Interviewer: How does a nanobody grip a site where acidic and basic side chains lie among aromatic ones? Burying the rings is favourable, but a charge stripped of water needs a partner. The target is a nuclear transport factor 2 family protein.

Target sequence: MRTLFLIGIITVFTFSCKNNDQKTEALDTEQIENELKASIESRFFAWQKNNYETYVAGYHVDWKRWGMREDVLNTYSDMRGFWDYMKANEESQEMEINLIDYDLMGDGNVALVHYTATETFKWIGPDNQRGWKTGDIYKGILRWSDVMVKEDGKWLCIGGHRDLSQPAAKLIKLN

Starting nanobody: EVQLVESGGGVVQPGGSLRLSCVASRINLGMRAMAWYRQTPGNQRDWLATIDPFGDTNYADSVKGRFTVSRDNAKNTVYLQMNSLRPEDTALYYCRDYSGEYWGQGTLVTVSS

Here is the predicted structure of the unmutated complex.
Amino acid sequence: MRTLFLIGIITVFTFSCKNNDQKTEALDTEQIENELKASIESRFFAWQKNNYETYVAGYHVDWKRWGMREDVLNTYSDMRGFWDYMKANEESQEMEINLIDYDLMGDGNVALVHYTATETFKWIGPDNQRGWKTGDIYKGILRWSDVMVKEDGKWLCIGGHRDLSQPAAKLIKLN
Amino acid sequence: EVQLVESGGGVVQPGGSLRLSCVASRINLGMRAMAWYRQTPGNQRDWLATIDPFGDTNYADSVKGRFTVSRDNAKNTVYLQMNSLRPEDTALYYCRDYSGEYWGQGTLVTVSS
Repeated sequence: MRTLFLIGIITVFTFSCKNNDQKTEALDTEQIENELKASIESRFFAWQKNNYETYVAGYHVDWKRWGMREDVLNTYSDMRGFWDYMKANEESQEMEINLIDYDLMGDGNVALVHYTATETFKWIGPDNQRGWKTGDIYKGILRWSDVMVKEDGKWLCIGGHRDLSQPAAKLIKLN
Repeated sequence: EVQLVESGGGVVQPGGSLRLSCVASRINLGMRAMAWYRQTPGNQRDWLATIDPFGDTNYADSVKGRFTVSRDNAKNTVYLQMNSLRPEDTALYYCRDYSGEYWGQGTLVTVSS
């Protein structure tokens, strides 16, 4: 079984909170949805545009996430090493985010968000054991589930999980 | 502070084997590319092997087939298994993270009869 990680980390239940709209001050679900999407897009487009500072600014400093194939719980401070490796070896091309669903908790300050991220990238590193060849372009669709928290007016990813979309469960070579 | 500590060096006869270890503290190796280098007196450090965050490995031609890099994330450790050792493998061996910011102190391997 081959599982590929396109975006290291890096990094949506019912709409029951939408059905319980009581006061504008308490919950403005349309605004919150837009804020969640904007925060997610900011992180992923920062990855695409090679902007480390904007990228890590979308994550809570207490961020943790399991590696997909490793018994290691990665933390915020681990992001720099992965960033440096990937950005020396790839050139991101297209990036598309599709928000699928979300649930609000903690009086609207915590969200479980489900979304897909579709990326194309050119591999510019050496040929590797994953089958990636220098100069080839790959497309991946990853399914993400993030826990996001709102602090000081900003939505930050504090953890979650992701995998490759089924049934392919692999990158697609475009060239 | 981040530390990389190599161990497992020693004296071995030609044709012998050694396993070097590189233990990291204050960073998780699971998201890092790690590399092994060696250095003889008066020369630059030579790259030998890399293991990337996905577990893929690459080797310099001089060691391919004889050396194997691996990782045990539960122990936060990278290994270099060295087989069929030759006198020209005598050197100070270092591990390094990909970014180049962190080097270990080195562990000495001497291949002689």

Designer: All structures and binding effects here are computed, not measured, and may be mistaken. Numbering runs sequentially along each chain, without an antibody scheme.

Interviewer: Is mutating the binder's Phe54 to Tyr, in CDR2, predicted to strengthen or weaken binding?

Designer: Predicted to weaken it. In the starting design, our reference, Phe54 nestles against the target's Phe82, Met86 and Arg130. The mutant has no reliable pose; perhaps a hydroxyl suits that largely greasy patch poorly.

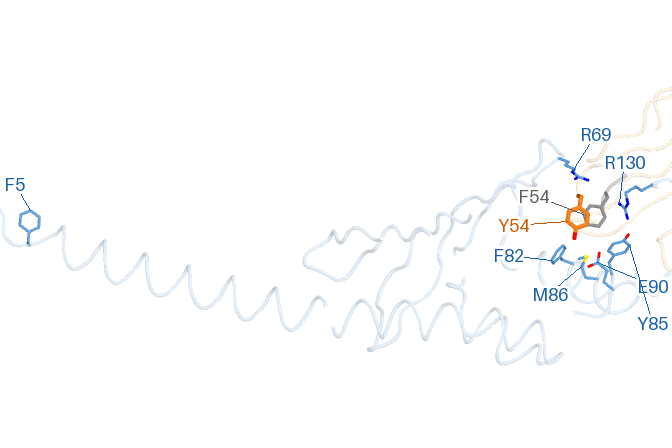
Phe54 to Tyr, with the old side chain gray, the new one orange and target residues, including Phe82, Met86 and Arg130, blue. Dashes in these pictures mark polar contacts in a single prediction; the description keeps to bonds found in a majority of the models.

Interviewer: In which direction does Phe54 to Trp push binding?

Designer: Downward, in the prediction. No convincing arrangement replaces the phenyl ring's contacts. The larger indole may not fit beside the target's Phe82 and Met86.

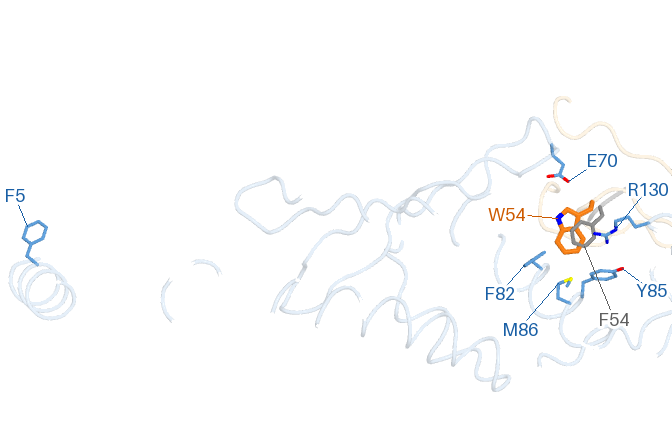
Phe54 to Trp, near the target's Phe82, Tyr85 and Met86.

Interviewer: Before I order Phe54 to Leu, does it hurt binding?

Designer: Yes, predicted binding suffers, and the binder's placement becomes uncertain. Leucine is hydrophobic but has no flat ring. Taken together, these substitutions suggest the patch prefers phenylalanine's particular shape, so Phe54 stays.

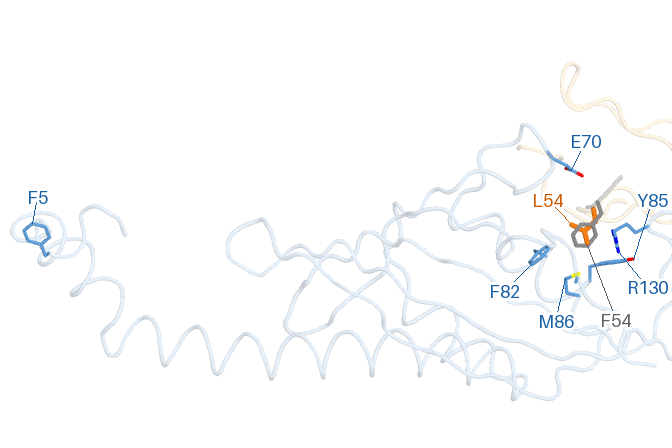
Phe54 to Leu, with the target's Phe82, Tyr85 and Met86.

Interviewer: I'm thinking about Thr57 to Lys, also in CDR2. Worth it?

Designer: Not for binding; little change is expected. Thr57 hydrogen-bonds to the target's Gln129 through backbone and side chain, whereas lysine only grazes it. Those bonds therefore seem dispensable. The reference keeps threonine.

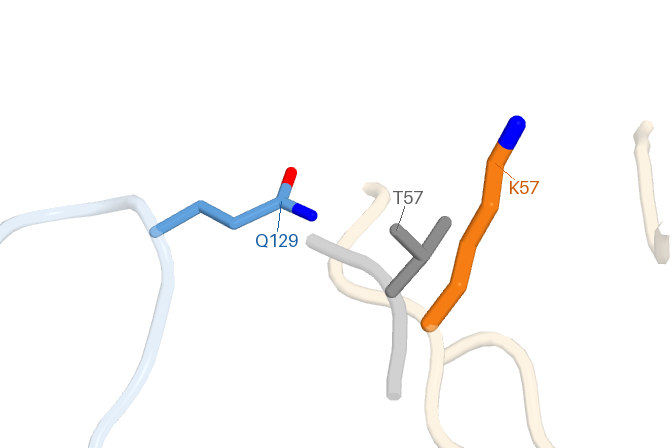
Thr57 to Lys, beside the target's Gln129.

Interviewer: What does Asp56 to Gln, in the same loop, do to complex formation?

Designer: It is predicted to disfavour it. Asp56 forms a salt bridge with the target's Arg130 and hydrogen-bonds to the backbone of Gln129 and Arg130. The mutant lacks a dependable pose, plausibly because neutral glutamine cannot supply the charge pairing.

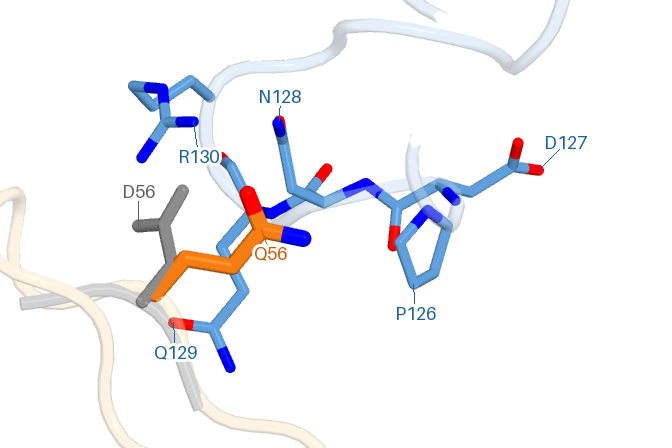
Asp56 to Gln, overlaid on the reference pose, with the target's Asn128, Gln129 and Arg130.

Interviewer: Should Tyr98 to Asp, in CDR3, strengthen or weaken binding?

Designer: It is predicted to strengthen it, and this mutant becomes the reference. Tyr98 rests against the target's Asp84, Tyr85 and Ala88, while aspartate makes no lasting contact. The contacts don't explain the gain.

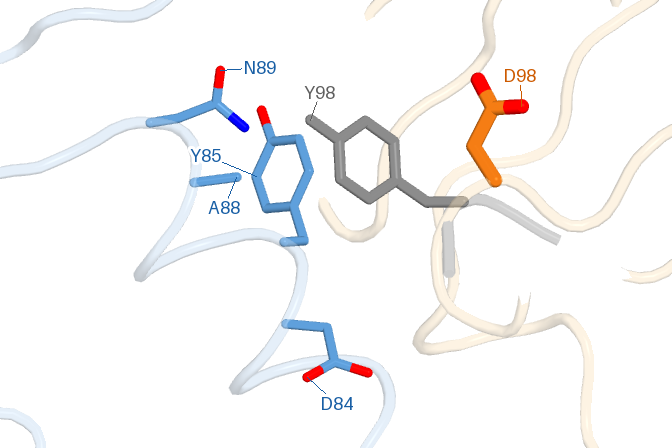
Tyr98 to Asp, near the target's Asp84, Tyr85 and Ala88.

Interviewer: Which way does Arg32 to Ile, in CDR1, move binding?

Designer: Sharply downward, by prediction. Arg32 lies over the target's Gly81, in a helix, and the mutant cannot be placed reliably. Glycine leaves the helix surface open, and a short, branched side chain may cover it poorly.

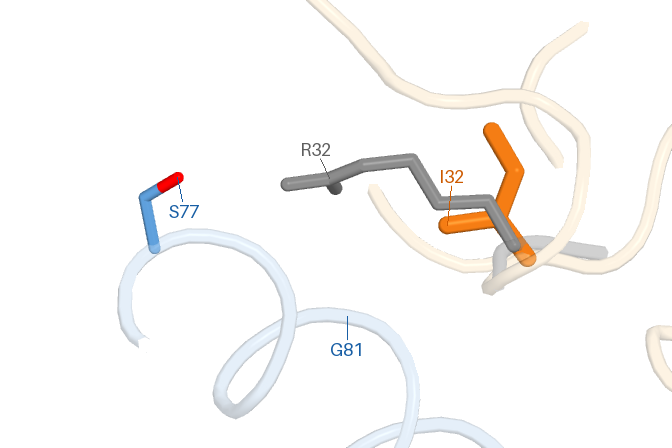
Arg32 to Ile, with the target's Ser77 and Gly81.

Interviewer: Before I order Ala33 to Gln in CDR1 together with Asp56 to Glu, does the pair hurt?

Designer: No, it's predicted to be essentially neutral. Gln33 touches the target's Tyr85, as alanine does. In the current reference, Asp56 pairs with the target's Arg69 and Arg130; glutamate keeps only the Arg130 bridge and hydrogen-bonds to the backbone of Gln129 instead of Arg130. The mutations' separate effects are unknown, and neither is kept.

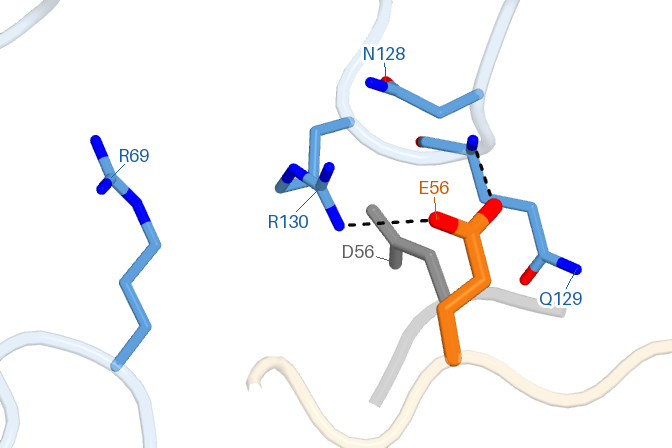
Asp56 to Glu, among the target's Arg69, Gln129 and Arg130.

Interviewer: Is Asp56 to Tyr worth trying?

Designer: Probably not; binding is predicted to fall, with no trustworthy pose. A bulky, neutral ring presumably cannot replace a small acid paired with the target's arginines.

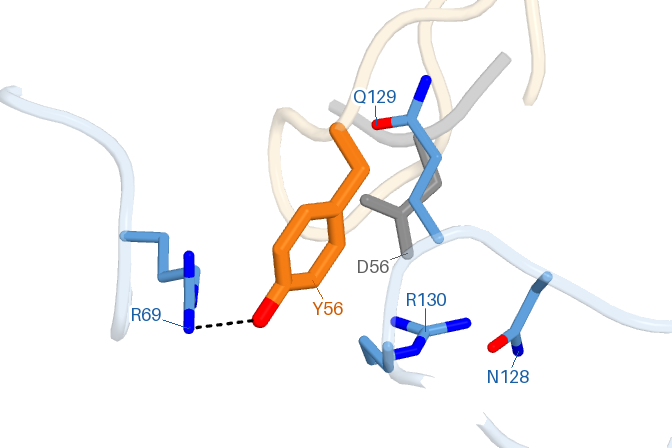
Asp56 to Tyr, with the target's Arg69, Gln129 and Arg130.

Interviewer: Predict how Arg32 to Trp, with Glu101 to Arg in CDR3, affects complex formation.

Designer: Complex formation is predicted to be favoured, and both mutations enter the reference. Trp32 still covers the target's Gly81, and also meets Arg80 and hydrogen-bonds to Asp78. Glu101 has no stable partner, whereas Arg101 forms a salt bridge with the target's Asp84, though it lies against the like-charged Arg80.

Elsewhere, the binder's Asn28 gains contacts with the target's Val72 and Asp78, and Asp56 trades its Arg69 bridge for a bond to the Gln129 backbone. Both new side chains plausibly suit this helix's acids, but neither can take the credit alone.

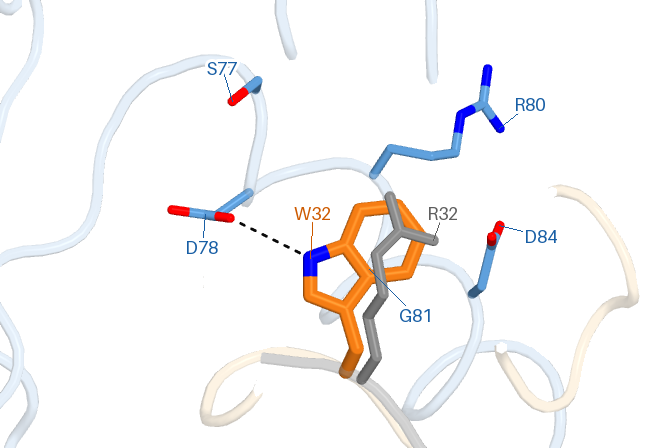
Arg32 to Trp, beside the target's Asp78, Arg80 and Gly81.

Interviewer: Does Asp56 to Glu, now by itself, strengthen or weaken binding?

Designer: It is predicted to weaken it greatly. Aspartate holds the target's Gln129 backbone and Arg130, while the mutant finds no settled pose. The charge is unchanged, so the extra length may be the trouble. Yet glutamate is tolerated alongside Gln33 in the earlier reference, so its cost apparently depends on the surrounding binder.

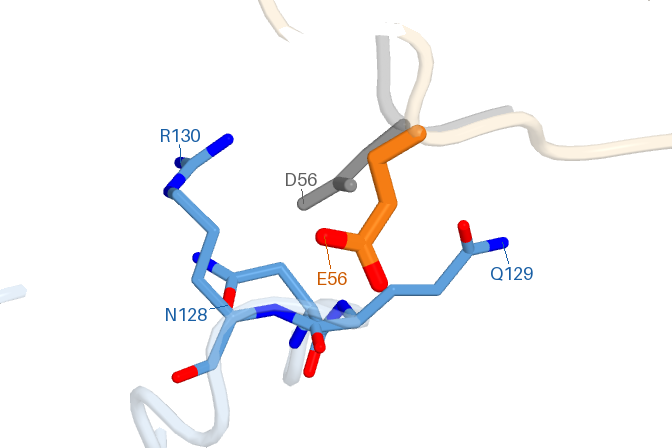
Asp56 to Glu, superimposed on the reference pose, with the target's Asn128, Gln129 and Arg130.

Interviewer: Where does Asn28 to Leu, in CDR1, push binding?

Designer: Far downward, the prediction says. Asn28 touches the target's Val72 and hydrogen-bonds to Asp78 through both backbone and side chain. Leucine's side chain cannot donate such a bond, which may be why the mutant's placement is unclear.

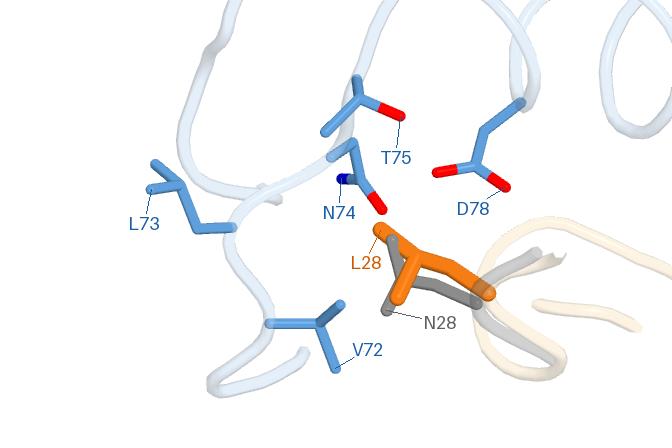
Asn28 to Leu, laid over the reference pose, near the target's Val72 and Asp78.

Interviewer: Before Asn28 to Glu goes on the order sheet, does it hurt?

Designer: Yes, predicted binding suffers badly, and no credible pose emerges. Glutamate is polar, but it also lacks the amide donor and would bring negative charge toward the target's Asp78. Asparagine stays.

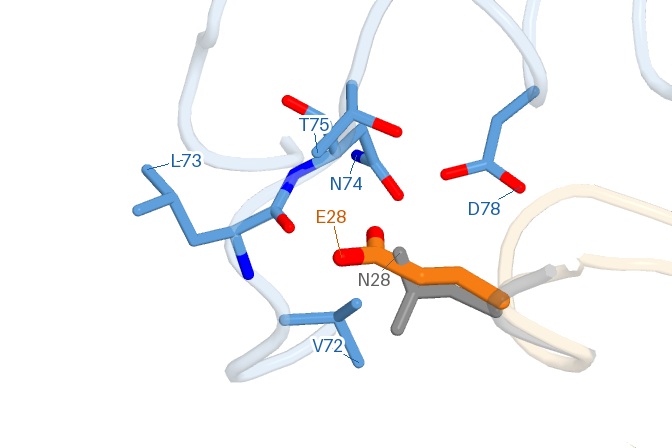
Asn28 to Glu, overlaid on the reference pose, with the target's Val72, Leu73 and Asp78.

Interviewer: How about Met31 to Phe, also in CDR1? Worth it?

Designer: Probably, yes. A gain in binding is predicted, making this the reference. Met31 sits against the target's Asn74, Asp78 and Phe82. Phenylalanine gives up the Phe82 packing but retains the others, along with the backbone hydrogen bond to Phe82. It also reaches Gly67, Glu70, Val72 and Leu73, while the binder's Asn28 loses touch with Val72. Broader coverage of that target loop likely explains the gain.

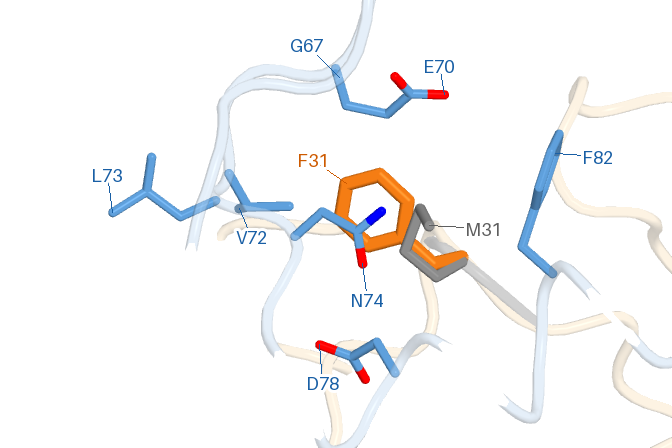
Met31 to Phe, among the target's Gly67, Glu70, Val72, Leu73 and Asn74.

Interviewer: What do you predict for complex formation with Trp32 to Tyr plus Arg101 to Asp in the binder?

Designer: It is predicted to be disfavoured, so neither is kept. Tyr32 preserves the contacts with the target's Asp78 and Gly81 but loses Arg80. Asp101 makes no persistent contact, forfeiting the salt bridge to the target's Asp84. The binder's Asn28 and Asp56 also lose bonds to the target backbone, although Thr57 gains one to Gln129. Either mutation, or both, could be responsible.

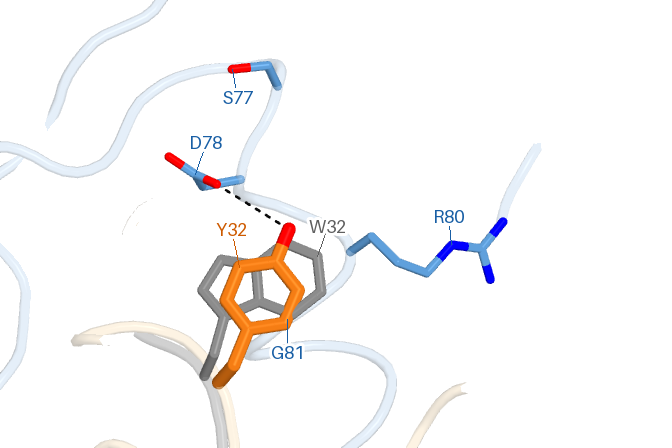
Trp32 to Tyr, beside the target's Asp78, Arg80 and Gly81.

Interviewer: Which design comes out best overall?

Designer: The one combining Met31 to Phe, Arg32 to Trp, Tyr98 to Asp and Glu101 to Arg. Its predicted binding is far better than the starting design's, with moderate confidence in the modelled interface.

Final nanobody: EVQLVESGGGVVQPGGSLRLSCVASRINLGFWAMAWYRQTPGNQRDWLATIDPFGDTNYADSVKGRFTVSRDNAKNTVYLQMNSLRPEDTALYYCRDDSGRYWGQGTLVTVSS

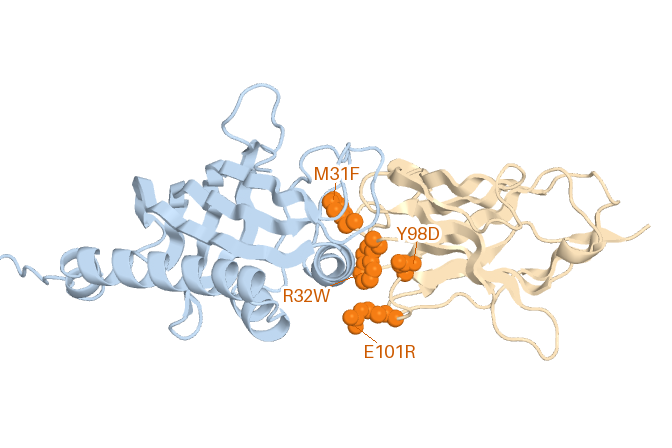
The whole final complex, with the target pale blue, the binder pale orange and the mutated side chains as orange spheres.

Interviewer: So what does this target want from a binder?

Designer: In CDR1, the predictions favour asparagine at 28, donating a hydrogen bond to the target's Asp78, and phenylalanine at 31, spread over the adjoining loop. They favour Trp32 and Arg101 as a pair, covering the target's Gly81 and pairing with its Asp84. In CDR2, they prefer a plain phenyl ring at 54, against the target's Phe82 and Met86, and a short acid at 56, facing Arg130. Position 57 tolerates lysine, and 98 does better with aspartate than tyrosine, for unclear reasons.

They argue against leucine or glutamate at 28, isoleucine at 32, the Tyr32 and Asp101 combination, and tyrosine, tryptophan or leucine at 54. At 56, they disfavour neutral replacements, and even the longer acid is a risk.